Side-chain substitutions in a minibinder against a lactoylglutathione lyase family enzyme

The target is a catechol 2,3-dioxygenase-like enzyme of the lactoylglutathione lyase family, or possibly one domain of it. The site consists mainly of strand residues and neighboring loops rich in glycine and proline.

Target sequence: MFSTGFSGFSVDDVGAARRFYADVLGLRVEGEQMLRVTLGPGRTVLIYPKGPAHVPASFTVLNLVADDVAAAVAELRSRGVEFETYEGTPMQVDDDGVFRGGPDPDPGGSGPEIAWFTDPAGNVLSVIGDDL

Starting binder, 89 residues: HLTPEERDRLMQEEIYEYGKKAFQNILERAEKKAKEDPEKREGYLKLIALIKEMMEWLKENVYPYKAKDLKQIVDSMIFLPEITLSRLQ

Predicted structure:
């Protein structure tokens, strides 16, 4: 029936998105108006322009897996990325900007380390310690 | 014809009902897993405690937030126990 697939989401300013995803996040980005972001073999995300009609999703549109979440967060912060703190909520992050307050810190019994941020279009992304 | 404030208030209430239903659904699934998997029961019970904390937070924190901000918080609060539940199984 199907041979493969890809996901996608919109932005308001594709130029700003290209700079953010390529230069700030360091991802492989190809294309001009339709950005193809390659995250690995068969792992492509399409980013497309909607100009002022873009409405950012309230949910995470892309989860970026890192072996060391705290190190990745620190690097992205040094590049000017601002992370969500969720202060005053059950998801309040630690001083590293990482949520480690999963149900159980014991190996194999807790949720992943995770940190959330937004792109210039207001889309929500994460850095997360485990792949699905 | 609604003012921006009236529209935001209606959206806050919709987000509350959405979040309440979502957390109840996740809670029920976590409780079922805790009964089905004794080896991982402790992990599921800790997840259940987190979901209950989120439900209590939501009851107290609808109106201090603009609807846009509340929706983002609630969506992240839903995502976290969902992915944790996936990892535990």
């Amino acid at each position: 029936m199907f041979s493969t697939g890809f996901s996608g989401f919109s932005v308001d300013d594709v130029g700003a998105a290209r700079r953010f995803y390529a230069d700030v996040l360091g991802l492989r980005v190809e294309g001009e108006q339709m950005l193809r972001v390659t995250l690995g073999p068969g792992r492509t995300v399409l980013i497309y322009p909607k100009g002022p009609a873009h409405v950012p999703a309230s949910f995470t549109v892309l989860n970026l897996v890192a072996d060391d979440v705290a190190a990745a967060v620190a690097e992205l912060r040094s590049r000017g990325v601002e992370f969500e703190t969720y202060e005053g909520t059950p998801m309040q992050v630690d001083d590293d900007g990482v949520f480690r307050g999963g149900p159980d810190p014991d190996p194999g019994g807790s949720g992943p380390e995770i940190a959330w941020f937004t792109d210039p279009a207001g889309n929500v992304l994460s850095v997360i310690g485990d792949d699905l | 014809h609604l003012t921006p404030e009236e529209r935001d208030r209606l959206m806050q209430e919709e987000i509350y009902e959405y979040g309440k239903k979502a957390f109840q659904n996740i809670l029920e699934r976590a409780e079922k897993k805790a009964k089905e998997d004794p080896e991982k029961r402790e992990g599921y019970l800790k997840l259940i405690a987190l979901i209950k904390e989120m439900m209590e937070w939501l009851k107290e924190n609808v109106y201090p937030y603009k609807a846009k901000d509340l929706k983002q918080i609630v969506d992240s609060m839903i995502f976290l126990p969902e992915i944790t539940l996936s990892r535990l199984q």

All structures and outcomes are computational predictions, and none has been measured by experiment. The binder meets the site with its second and third helices. Each variant is made from, and compared with, the reference, meaning the best design so far. Substitutions are always in the binder and are discarded unless stated otherwise.

The first variant combines S76F, I83V and L88S in helix 3. Ser76 hydrogen-bonds to target Tyr86, Ile83 touches target Pro112 and Leu132, and Leu88 has no lasting contact. The calculation strongly disfavors it. Phe76 reaches target Val124 but forfeits the hydrogen bond, and binder Asp75 leaves target Ser58 and Phe59. These losses may outweigh the added packing.

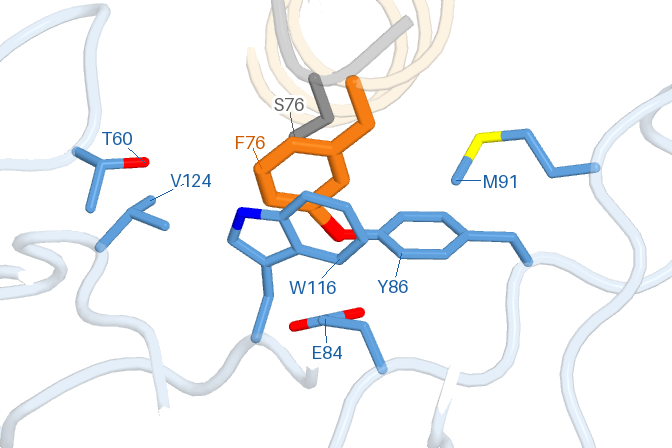
S76F near target Tyr86, Trp116 and Val124, with the old side chain gray, the new one orange and target residues blue. Only one of the repeated predictions is pictured each time, with dashes for its possible hydrogen bonds; the text counts only contacts that most of the models share.

L50I and D75P replace a helix 2 leucine resting on target Pro103 and the helix 3 aspartate hydrogen-bonded to target Ser58. Predicted binding is much worse. Ile50 keeps its partner, whereas Pro75 makes no stable contact and, lacking a backbone NH, may also distort the helix.

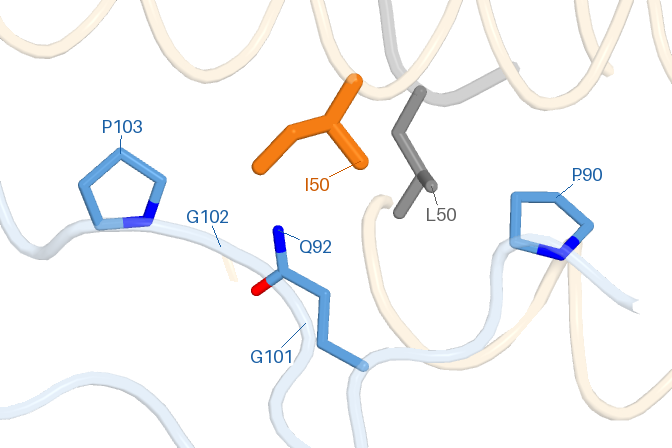
L50I beside target Gly101, Gly102 and Pro103.

Q72E alters a helix 3 glutamine lying against target Val124, and L88I the unengaged leucine. The pair is disfavored by the calculation. Ile88 reaches target Pro105, but Glu72 sits near target Glu84, suggesting repulsion between the acids.

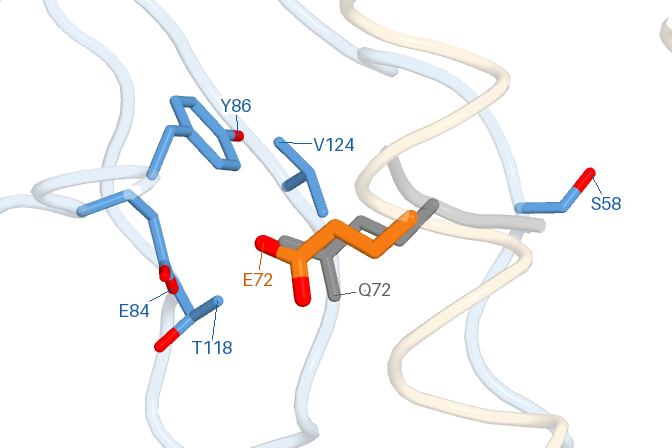
Q72E near target Glu84, Tyr86 and Val124.

E53Q, Q72Y and M77L change residues touching target Pro90, Val124 and Met91, respectively. This variant is predicted to bind worse. Tyr72 and Leu77 retain those partners, but Gln53 only grazes the target, and binder Arg87 loses its salt bridge to target Asp130. Either loss could contribute.

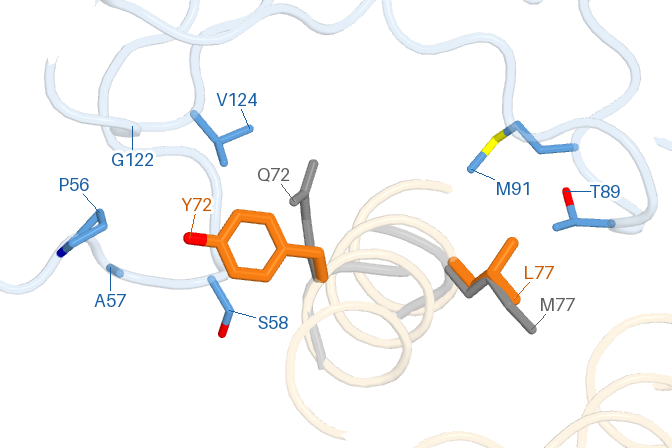
Q72Y and M77L with target Thr89, Met91 and Val124.

K71R and M77R put arginines in helix 3, where Lys71 hydrogen-bonds to target Ser58 and Met77 contacts target Met91. Together they are predicted to be severely damaging. The binder cannot be placed reliably, so contacts offer no explanation, although a charge against a nonpolar patch could be costly.

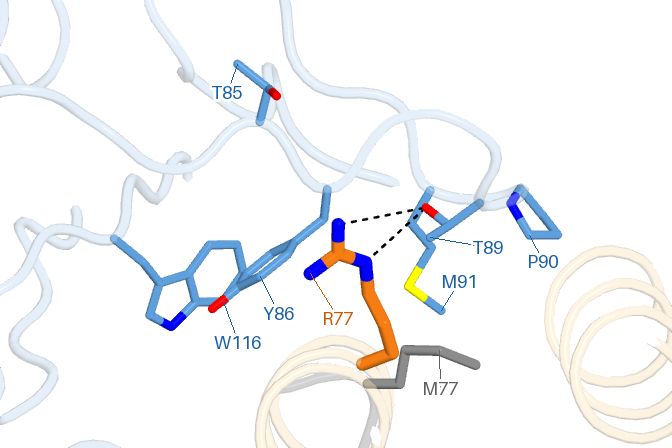
M77R near target Thr89, Pro90 and Met91.

In helix 2, E42K changes a residue without a stable partner, and L50Y replaces the leucine on target Pro103. The variant is predicted to bind better and becomes the reference. Tyr50 spreads across target Met91, Gln92 and Gly101 to Pro103, hydrogen-bonding to the backbone of Gln92 and Arg100. Lys42 remains unengaged. A ring bearing a hydroxyl plausibly suits these exposed loops, though neither substitution is tested alone.

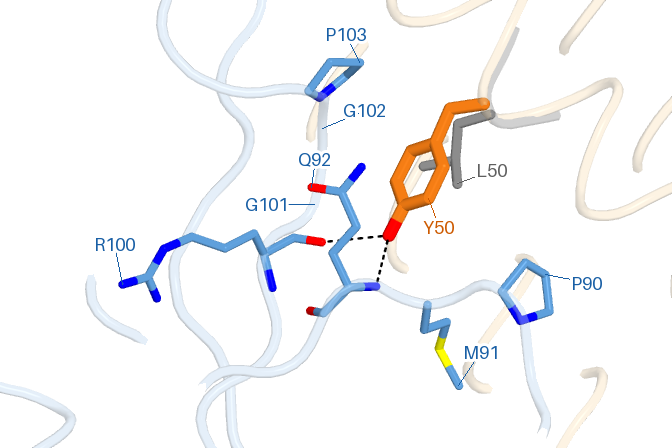
L50Y among target Met91, Gln92 and Arg100 to Pro103.

G43H and L88D affect positions with no persistent target contact. The calculation disfavors them. His43 brushes target Gly109 and Asp88 finds no partner, while binder Thr84 loses a hydrogen bond to the backbone of target Gly101. The cost may therefore be indirect.

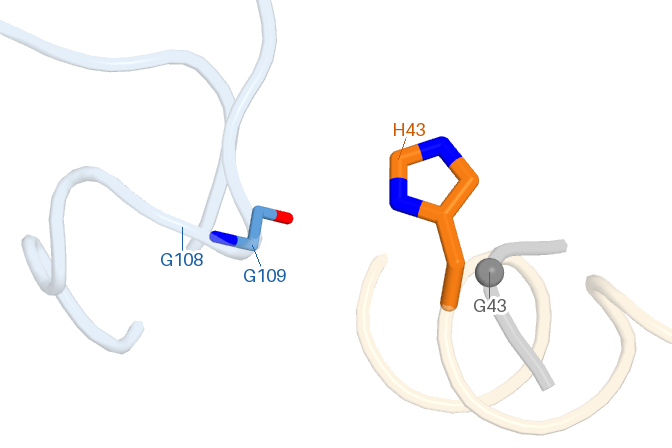
G43H beside target Gly108 and Gly109.

D75L, L80A and I83V run along helix 3, where Asp75 bonds to target Ser58, Leu80 covers target Met91, Arg100 and Gly101, and Ile83 meets target Pro112. Binding is predicted to be far worse. The Ser58 bond disappears, Ala80 touches only target Phe99, and the binder shifts, perhaps because it loses both a polar anchor and nonpolar bulk.

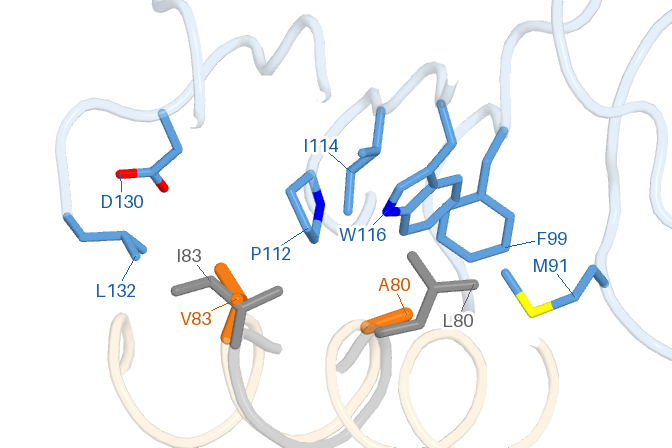
L80A and I83V with target Met91, Phe99, Pro112 and Leu132.

K42R, K71R and M77H change an unengaged lysine, a lysine against target Ser58, and the methionine spanning target Thr89 to Met91. The set is predicted to be damaging. His77 adds a hydrogen bond to target Thr89, but binder Tyr50 loses its contact with target Met91 and its bond to Gln92, possibly a poor exchange.

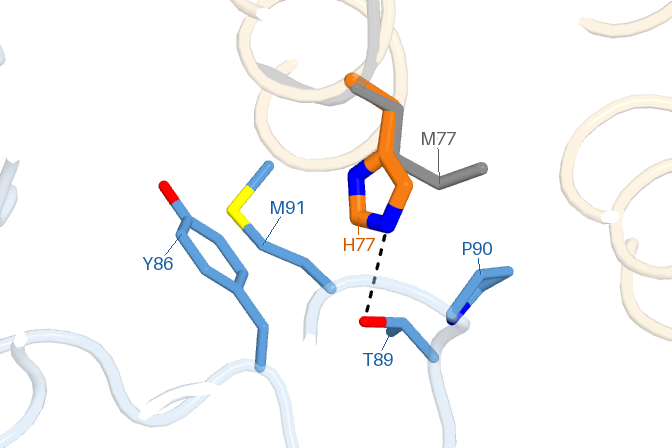
M77H against target Thr89, Pro90 and Met91.

G43S, K46Y and S76W replace a glycine without lasting contacts, a lysine on target Pro103 and the serine bonded to target Tyr86. This combination is strongly disfavored by the calculation. Ser43 and Tyr46 both reach target Asp104, and Trp76 packs broadly. However, hydrogen bonds to target Tyr86, Gln92 and Glu84 vanish, and extra surface apparently cannot replace them.

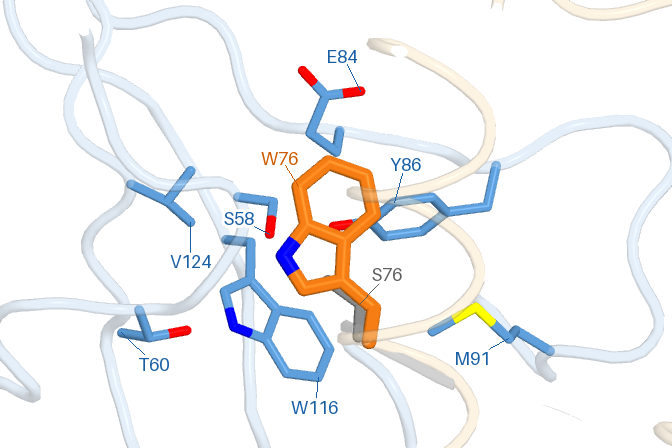
S76W among target Glu84, Tyr86, Met91 and Trp116.

K71A trims the lysine beside target Ser58, and R87P replaces the helix 3 arginine that pairs with target Asp130 and bonds to the Gly111 backbone. Predicted binding worsens. Both new residues only skim the target, so the lost salt bridge is a plausible contributor, as is helix strain from proline.

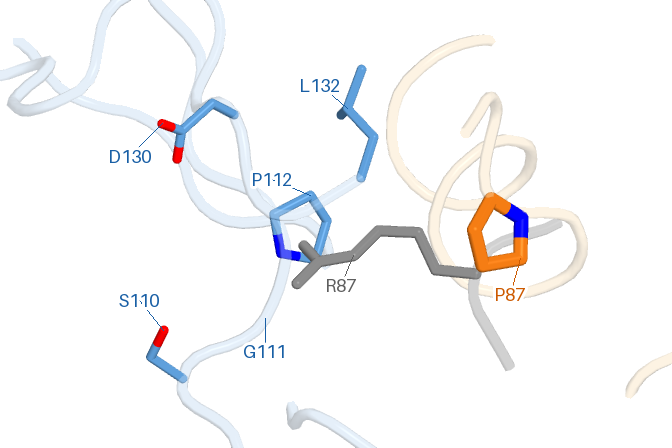
R87P near target Gly111, Asp130 and Leu132.

K42E restores the original glutamate at an unengaged position, while S76N replaces the serine against target Tyr86 and Trp116. The variant is predicted to bind much worse. Asn76 hydrogen-bonds to target Thr60 and the Ser58 backbone instead of Tyr86, suggesting that polarity alone cannot reproduce serine's fit.

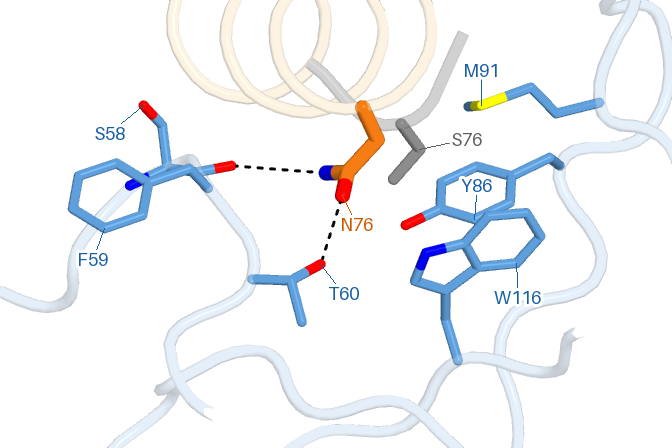
S76N with target Ser58, Thr60 and Tyr86.

D75T alone changes the aspartate that bonds to target Ser58 and lies against Phe59. It is disfavored by the calculation. Thr75 holds neither partner, and binder Gln72 loses a hydrogen bond to target Glu84. The branched threonine probably lacks the carboxylate's reach and geometry.

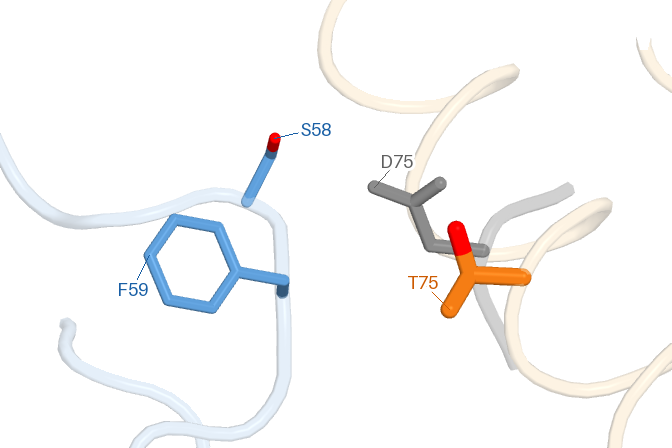
D75T beside target Ser58 and Phe59.

K71L and R87Q revisit the lysine on target Ser58 and the arginine paired with target Asp130. The two are predicted to be damaging together. Leu71 keeps its partner, and Gln87 hydrogen-bonds to target Asp131, but a neutral amide may not make up for the missing salt bridge.

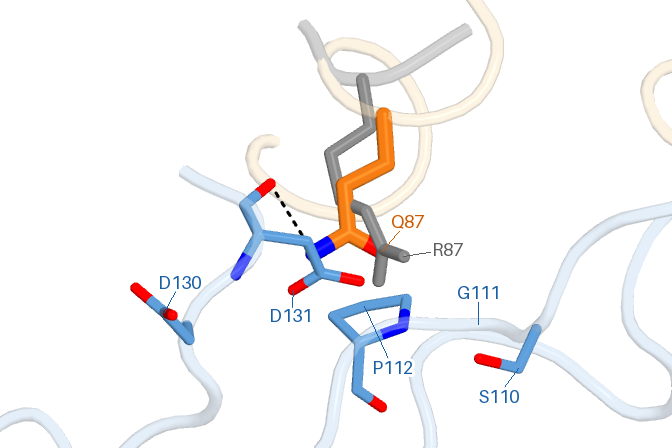
R87Q near target Pro112, Asp130 and Asp131.

D69R reverses the charge of a helix 3 residue with no stable target contact. The calculation favors it, and it joins the reference. Arg69 forms a salt bridge with target Glu84 and rests on Tyr86. The gain belongs to this single substitution, likely because a long cationic side chain complements the acidic loop.

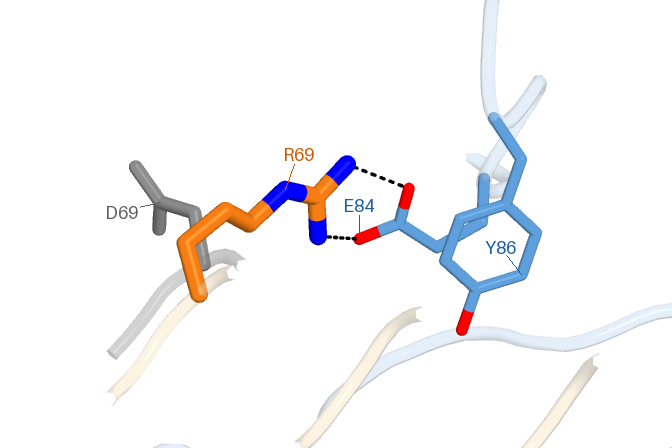
D69R with target Glu84 and Tyr86.

K66E, in a loop, accompanies F79L and P81L in helix 3. Of the old residues, only Phe79 consistently touches the target, at Asn63 and Ile114. Predicted binding improves, and all three enter the reference. Leu79 makes only glancing contact, and Glu66 and Leu81 have no stable partners, so their own contacts do not explain the gain. Elsewhere, binder Lys46 pairs with target Asp104, and binder Tyr50 bonds to the backbone of target Pro90. Removing a helical proline may let the binder settle differently.

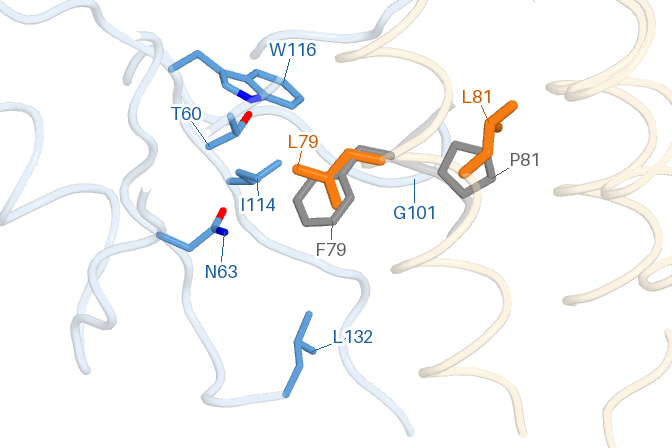
F79L and P81L with target Asn63, Ile114 and Trp116.

W57I changes a helix 2 tryptophan bonded to the backbone of target Gly88, S76L the serine bonded to target Tyr86, and T84M a helix 3 threonine on target Gly101 and Pro112. The calculation heavily disfavors this variant. Met84 finds new partners, including target Phe99, but neither Ile57 nor Leu76 can supply the former hydrogen bonds, a likely part of the cost.

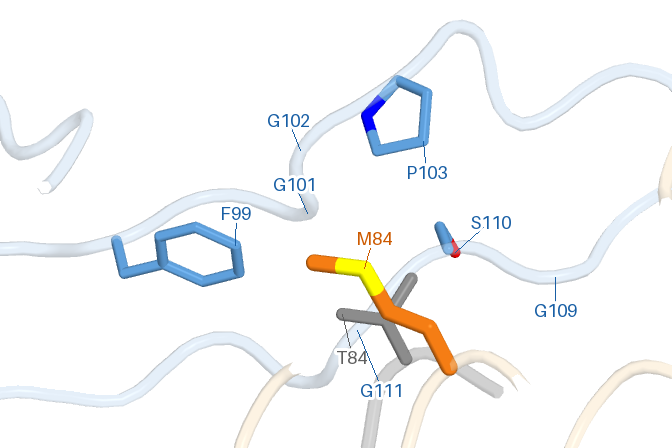
T84M near target Phe99, Pro103 and Gly111.

I73K and L80I replace helix 3 residues lying on target Tyr86 and Met91, respectively. Predicted binding falls sharply. Lys73 pairs with target Glu84, and Ile80 trades target Arg100 and Gly101 for Phe99, Pro112 and Trp116. Binder Tyr50 meanwhile loses its bond to target Gln92 and its contacts with Gly101 and Gly102, which may outweigh the new salt bridge.

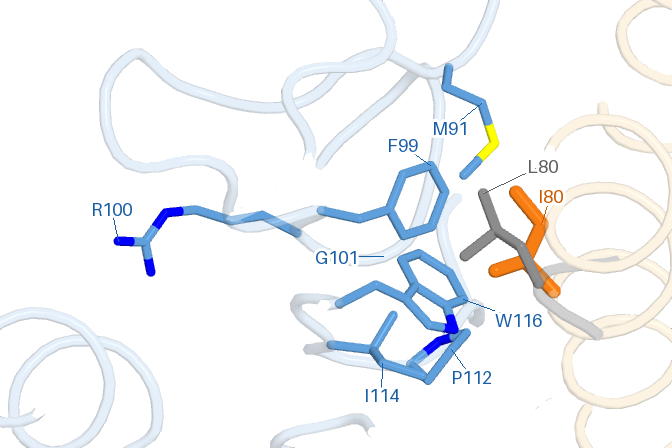
L80I among target Met91, Phe99, Pro112 and Trp116.

E53D shortens the helix 2 glutamate on target Pro90, and R87K replaces the arginine paired with target Asp130. Both together are predicted to be tolerated, with little change, and the reference stands. Asp53 still touches target Pro90 and Lys87 keeps the salt bridge, suggesting that charge matters more here than arginine's hydrogen bonds to the target backbone.

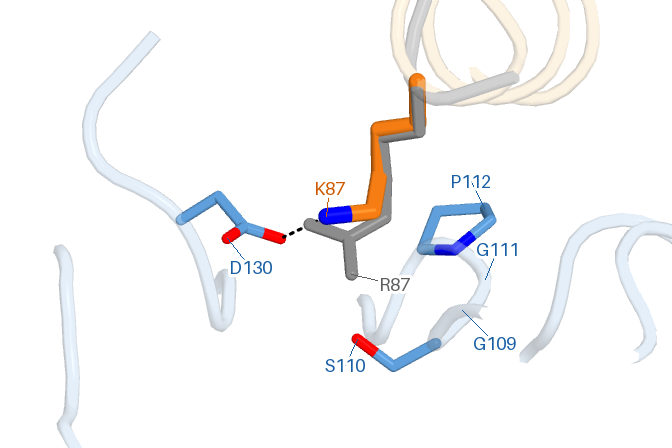
R87K with target Gly111, Pro112 and Asp130.

The best design overall carries E42K, L50Y, K66E, D69R, F79L and P81L. It is predicted to bind far better than the starting binder, with a confidently modelled interface.

Final binder: HLTPEERDRLMQEEIYEYGKKAFQNILERAEKKAKEDPEKRKGYLKLIAYIKEMMEWLKENVYPYEAKRLKQIVDSMILLLEITLSRLQ

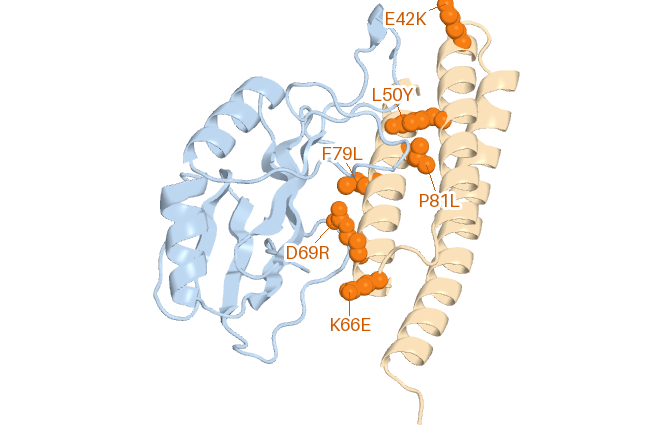
The final complex, with the target pale blue, the binder pale orange and side chains that differ from the start as orange spheres.

On helix 2, the predictions favor aromatic residues that also hydrogen-bond to the target's loop backbone, namely Tyr50 near target Gln92 and Trp57 at target Gly88. They favor positive charges facing target acids: Lys46 at Asp104, Arg69 at Glu84, and arginine or lysine at binder position 87 opposite Asp130. On helix 3, they favor Asp75 for target Ser58 and the small Ser76 for target Tyr86, surrounded by nonpolar side chains at binder positions 73, 77, 80 and 83. They disfavor variants with larger residues at 76, an acid at 72, a positive charge at 73 or 77, alanine or isoleucine at 80, a neutral residue at 87, or new prolines in helix 3. Only binder positions 69 and 75 are changed in isolation, so the other preferences remain inferences.